Client: My target is a CBS domain-containing protein from Actinomycetota, possibly just one domain of it. What is the site like?

Consultant: It is a mostly helical, hydrophobic surface with charged residues along one edge. None of these binders has been made or tested, so all structures and binding effects are predictions.

Client: Here is the target: MKVKDIMTKRAVCIGPEASAQEAASKMRREKIGSLLVVNEEGKLLGIVTDRIIALDVAGKGLDPRQAKVNDFMEENIISISPEMDLAKAARLLEELEIRYLPVVRNDEVVGILSVSDIARFVQKFIDSIFVELTERVKKRERERR

And the starting minibinder, of 69 residues: SRRRRRRRRRKIRIIMLKLFLEFIEEFDKLKEKIDDDDEDDLPKAILNSPKFQEYISKFKSLLKALKSV

Predicted starting complex, target first:
């Protein structure tokens, strides 16, 4: 089973020339705490978080309308391949104690893998097994008649 | 408190990831034992496995706990 099989294909992104205010507004609208910083070609440049904005923009007394994401984003990002084994990616999430990993192919962002994606997969898997069991019981009862 | 809820959610996520790692490993082992010609046996093997029944029960509890926080 591969990362691409369960990952969220729509990552919420922002450009490097966007302001801290624009980044914070997007986080608020999307109800998320972080954005992937990508260029026009979709290349992953960095990550910006609500904590980074609080500490590196507000905490430094910078104007959030003028501070640009490129100037304060985190550039040292651990990313994974969509072809990575899901177990290996889950181990990275656990060991690094992080909530998600950017999924990158040829330097381009193709999605994110989150703990919520794993939880959703587990729920779907459990539901699928329960449906299969119910259908087999119904089939056996029909055949016994 | 908000701090207590965050610690509890983080703990639940770590436990869930560890359980998921065990589940995937056991699932791969079970799949290797089943002949490719008998793919219909995989659902039966899962349903009849006490280990997978235990994994399913633990996942249900963890998912419920995560939603309540």
């Amino acid at each position: 089973m591969k990362v691409k099989d369960i990952m969220t294909k729509r990552a919420v992104c922002i450009g490097p020339e966007a302001s801290a205010q624009e980044a914070a507004s997007k986080m608020r609208r999307e109800k998320i705490g972080s954005l992937l910083v990508v260029n026009e070609e979709g290349k992953l440049l960095g990550i910006v978080t609500d904590r980074i904005i609080a500490l590196d923009v507000a905490g430094k007394g910078l104007d959030p309308r003028q501070a640009k994401v490129n100037d304060f984003m985190e550039e040292n990002i651990i990313s994974i391949s969509p072809e990575m084994d899901l177990a290996k990616a889950a181990r990275l999430l656990e060991e690094l104690e992080i909530r998600y990993l950017p999924v990158v192919r040829n330097d381009e962002v193709v999605g994110i893998l989150s703990v919520s994606d794993i939880a959703r997969f587990v729920q779907k898997f459990i539901d699928s097994i329960f449906v299969e069991l119910t259908e087999r019981v119904k089939k056996r009862e029909r055949e016994r008649r | 408190s908000r701090r207590r809820r965050r610690r509890r959610r983080r703990k639940i996520r770590i436990i869930m990831l560890k359980l998921f790692l065990e589940f995937i490993e056991e699932f791969d082992k079970l799949k290797e034992k089943i002949d490719d010609d008998d793919e219909d046996d995989l659902p039966k093997a899962i349903l009849n496995s006490p280990k997978f029944q235990e994994y399913i029960s633990k996942f249900k509890s963890l998912l419920k706990a995560l939603k309540s926080v």

Each variant is judged against the reference, the best design so far. What does F20E do?

Consultant: Phe20, in binder helix 1, nestles among the target's Leu86, Ala90, Ile118, Phe121 and Val122. The replacement is computed to be unfavorable. No reliable pose emerges, probably because this hydrophobic pocket cannot compensate for burying a carboxylate.

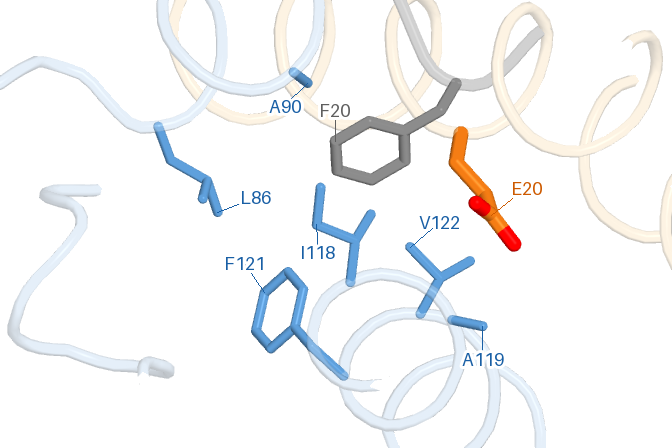
F20E, with the old side chain gray, the new one orange, and target residues including Leu86, Ile118 and Phe121 blue. Dashes in these pictures mark polar contacts in a single prediction; a bond that most other predictions lack is treated as absent in the text.

Client: And K44H?

Consultant: Lys44, in binder helix 2, lies against the target's Arg136. The computed effect is neutral, so the reference stands. Histidine keeps that contact and adds a hydrogen bond, while binder Ile14 reaches target Glu97, apparently to little benefit.

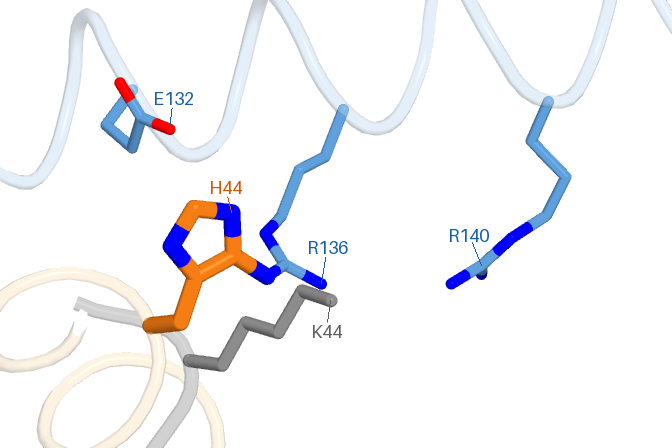
K44H beside target Glu132, Arg136 and Arg140.

Client: What about L17K?

Consultant: Leu17, in binder helix 1, touches target Leu93, Glu94 and Val115. Lysine is computed to be unfavorable here. The binder has no dependable placement, suggesting that leucine's nonpolar packing matters more than a possible charge pair with Glu94.

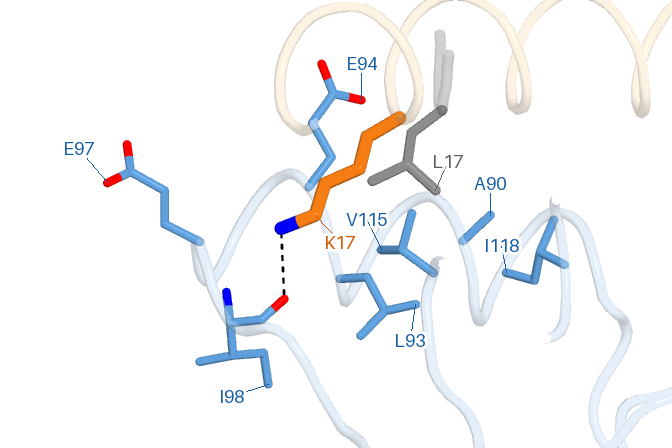
L17K among target Leu93, Glu94 and Val115.

Client: How does L47R fare?

Consultant: Leu47, in binder helix 2, rests on target Ile129 and Leu133. This variant is computed to be favorable and becomes the reference. Arg47 lies against Ile129 and Phe130 and hydrogen-bonds to the Ile129 backbone, so a long stem with a polar tip may suit this helix end. Elsewhere, binder Lys18 gains a salt bridge to Glu94, Ile14 meets Glu97 and Ile56 meets Phe130, while Lys60 leaves Ile126. Those changes may contribute too.

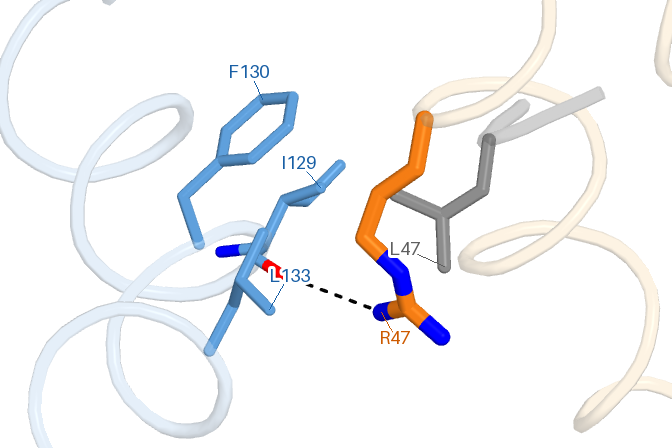
L47R with target Ile129, Phe130 and Leu133.

Client: What happens with I56A?

Consultant: Ile56, in binder helix 3, contacts target Ile126 and Phe130. Alanine is computed to be favorable and is carried forward. It keeps both partners, so the contacts don't explain the gain; perhaps a methyl group fits more easily, and alanine generally favors helices.

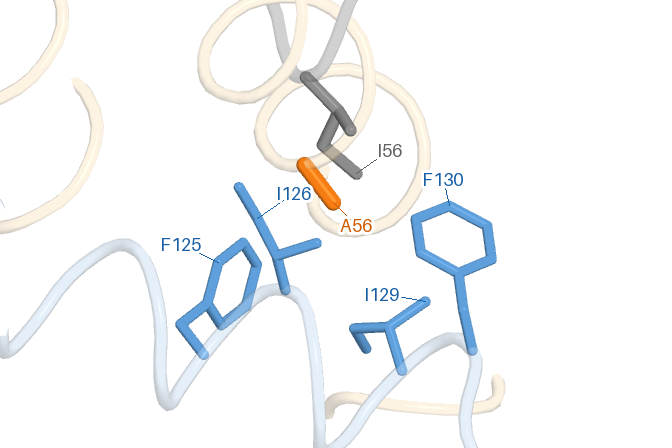
I56A facing target Phe125, Ile126, Ile129 and Phe130.

Client: And R47K?

Consultant: In the current reference, the binder's Arg47 only grazes target Ile129. The replacement is computed to be neutral, and arginine stays. Lysine forms a salt bridge with target Glu132 while binder Ile46 loses contact with Phe125, possibly an even trade.

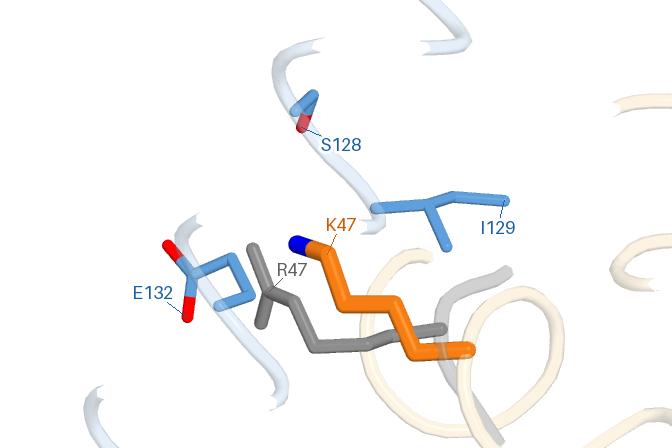
R47K near target Ser128, Ile129 and Glu132.

Client: What does F23Y do?

Consultant: Phe23, in binder helix 1, leans on target Phe125. The computed effect is favorable, so tyrosine joins the reference. Its ring touches Phe121 as well as Phe125, and that broader aromatic packing is the likely reason.

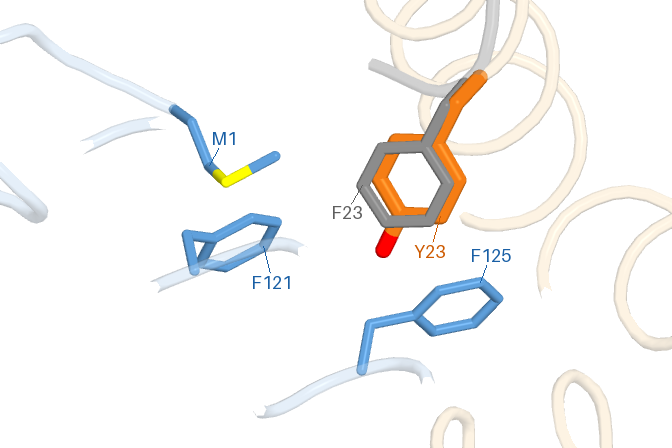
F23Y with target Met1, Phe121 and Phe125.

Client: How about F59L?

Consultant: Phe59, in binder helix 3, sits against target Val122, Phe125 and Ile126. Leucine is computed to be strongly unfavorable. No convincing complex is predicted, which suggests that being hydrophobic is not enough here and that shape matters.

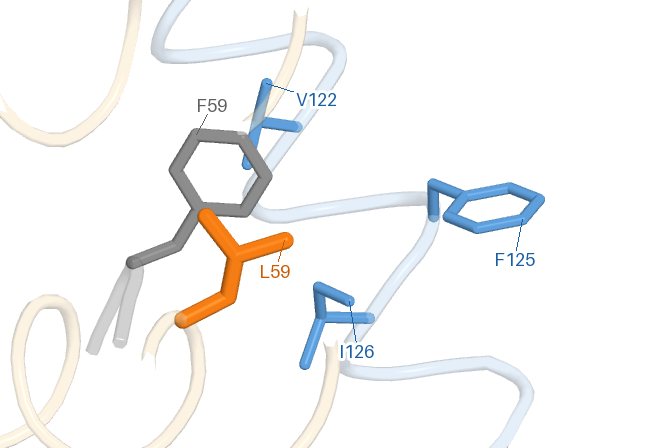
F59L against target Val122, Phe125 and Ile126.

Client: And I46V?

Consultant: Ile46, in binder helix 2, just brushes target Phe125 and Ile129. Valine is computed to make no real difference and is not kept. It skims the same residues, so the missing carbon probably contributes little.

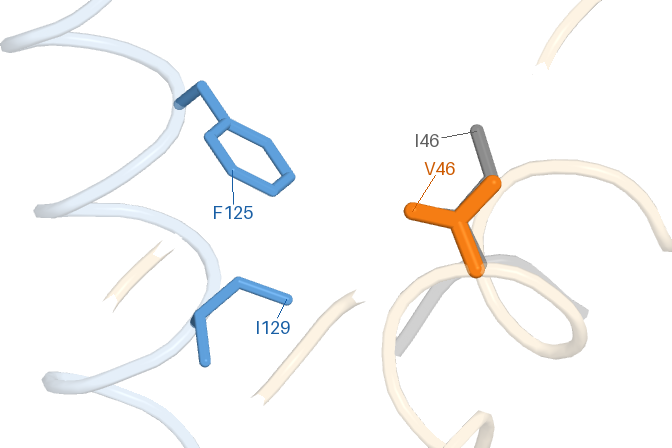
I46V near target Phe125 and Ile129.

Client: What comes of R8L?

Consultant: Arg8, in binder helix 1, has no consistent contact with the target. This variant is computed to be strongly unfavorable. Leucine finds no lasting partner either, but the binder shifts: its Met16 moves from target Ala119 to Val115, Leu17 gains Ala90 and Val115, Phe20 loses Phe121, and Leu21 loses Ala90. The effect appears indirect, and the contacts don't reveal what causes the shift.

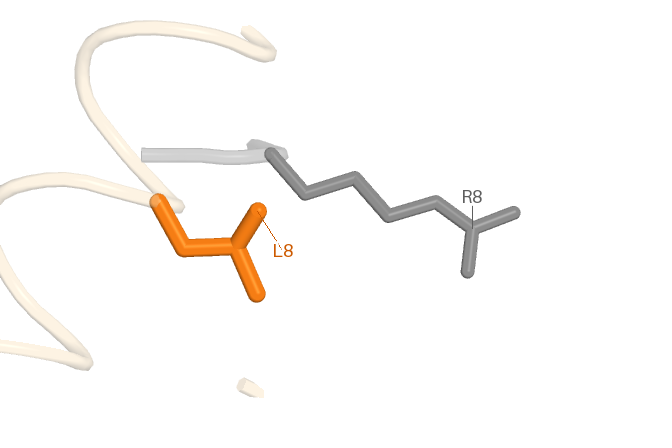
R8L, with no target residue close enough to be drawn.

Client: What about F59V?

Consultant: The binder's Phe59 ring covers target Val122, Phe125 and Ile126. Replacing it with valine is computed to be highly unfavorable. The pose becomes uncertain, plausibly because a short, branched side chain cannot span that patch.

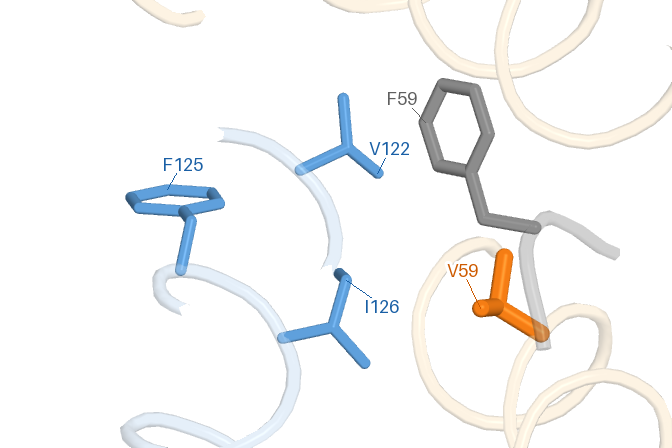
F59V beside target Val122, Phe125 and Ile126.

Client: And F59N?

Consultant: This puts an amide where the ring meets those same hydrophobic residues. The computed result is strongly unfavorable, with no trustworthy pose. Asparagine probably gives up the ring's packing while bringing polar atoms onto a nonpolar surface.

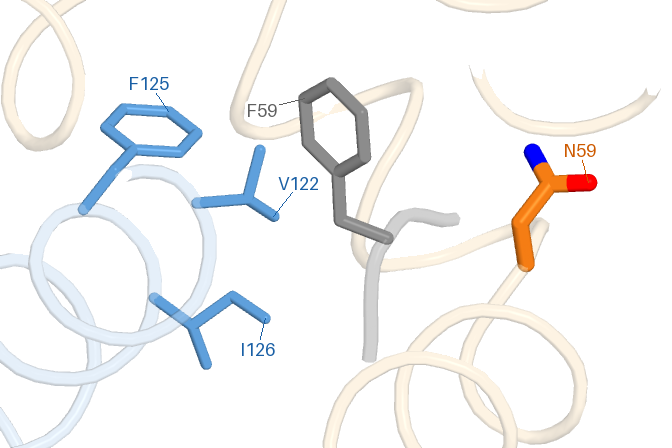
F59N laid onto the earlier design's pose, with target Val122, Phe125 and Ile126.

Client: How does F59Y compare?

Consultant: This adds a hydroxyl to the ring lying on target Val122, Phe125 and Ile126. It too is computed to be strongly unfavorable, and the binder cannot be placed reliably. The hydroxyl may lack room or a hydrogen-bond partner, so Phe59 stays.

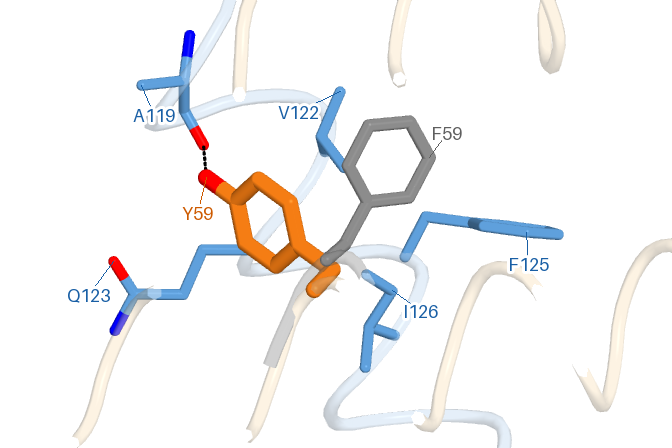
F59Y among target Ala119, Val122, Gln123, Phe125 and Ile126.

Client: What does L17A do?

Consultant: The binder's Leu17 now rests against target Leu93 and Glu94. Alanine is computed to be very unfavorable, leaving no well-defined pose. Taken with the lysine variant, this suggests that the position needs both bulk and nonpolar character.

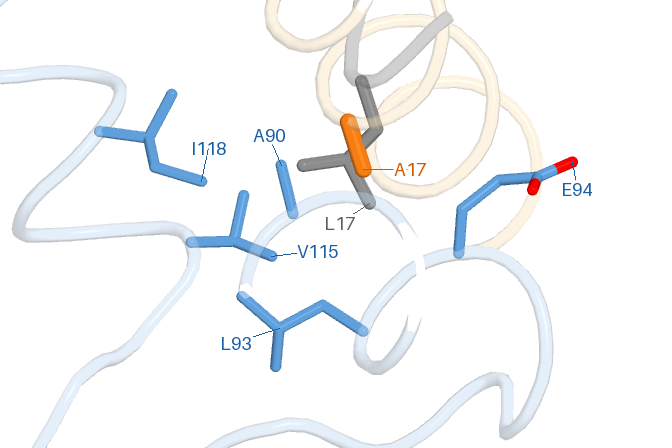
L17A with target Ala90, Leu93, Glu94 and Val115.

Client: And R10K?

Consultant: Arg10, in binder helix 1, makes only glancing contact with target Glu97 in the reference. The variant is computed to be neutral and is set aside. Lysine packs against Glu97 and forms a salt bridge, but such a pair may be worth little where water competes.

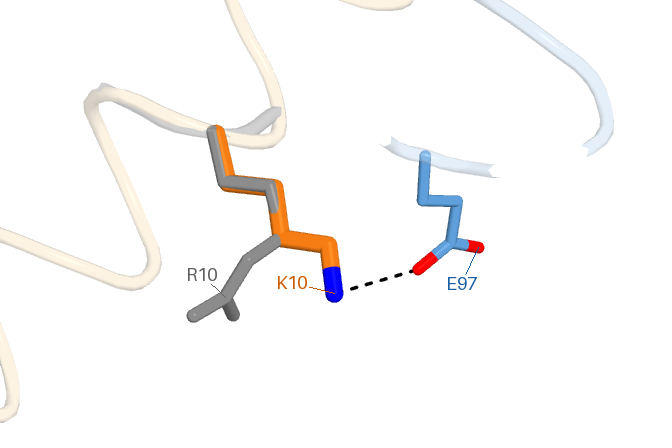
R10K next to target Glu97.

Client: How about K60Q?

Consultant: Lys60, in binder helix 3, runs alongside target Ile126 and Phe130. The computed outcome is essentially unchanged, so lysine remains. Glutamine keeps only Ile126, implying that neither the charge nor the Phe130 contact is critical here.

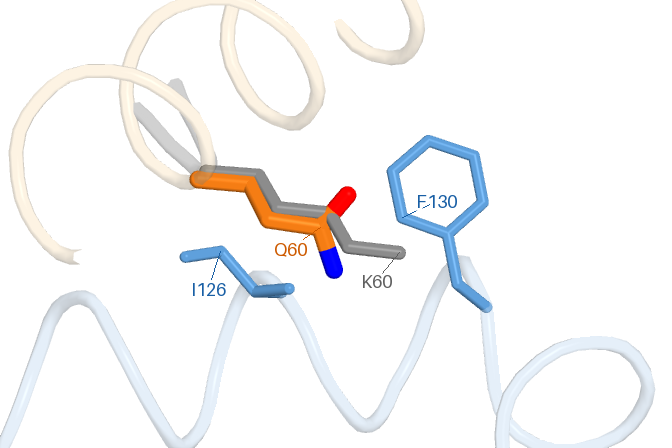
K60Q beside target Ile126 and Phe130.

Client: What happens with L21R?

Consultant: Leu21, in binder helix 1, touches target Ala87, Ala90 and Arg91. Arginine is computed to be favorable and enters the reference. It preserves those contacts and adds a salt bridge to target Glu94, while binder Ile24 gains target Met1. These gains seem to outweigh having Arg91's positive charge nearby.

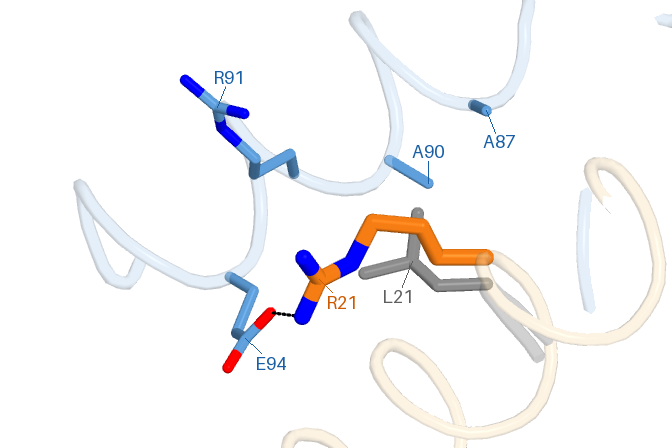
L21R with target Ala87, Ala90, Arg91 and Glu94.

Client: Which design is best overall?

Consultant: The one combining L21R, F23Y, L47R and I56A. It is computed to be far more favorable than the start, with a confidently predicted interface.

Its sequence is: SRRRRRRRRRKIRIIMLKLFREYIEEFDKLKEKIDDDDEDDLPKAIRNSPKFQEYASKFKSLLKALKSV

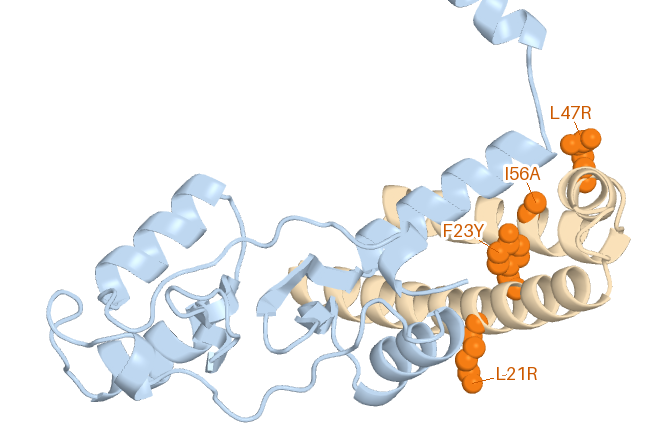
The whole final complex, with the target pale blue, the binder pale orange, and side chains that differ from the start as orange spheres.

Client: So what does this target want from a binder?

Consultant: The predictions favor a hydrophobic core supplied by binder helices 1 and 3: Leu17 against target Leu93, Phe20 in the pocket around Leu86 and Ile118, and Phe59 across Val122, Phe125 and Ile126. Around that core they favor tyrosine at binder position 23, a small alanine at 56, and arginine at 21, which joins Lys18 in pairing with target Glu94. At 47, arginine is preferred to leucine and lysine does about as well, although Arg47 is not a steady contact in the final complex. Positions 10, 44, 46 and 60 tolerate the replacements tried, and an added salt bridge does not always help.

They argue against glutamate at 20, lysine or alanine at 17, and every replacement tried at 59, even tyrosine. They also favor keeping Arg8 over leucine, so a position without target contacts should not be assumed free to change.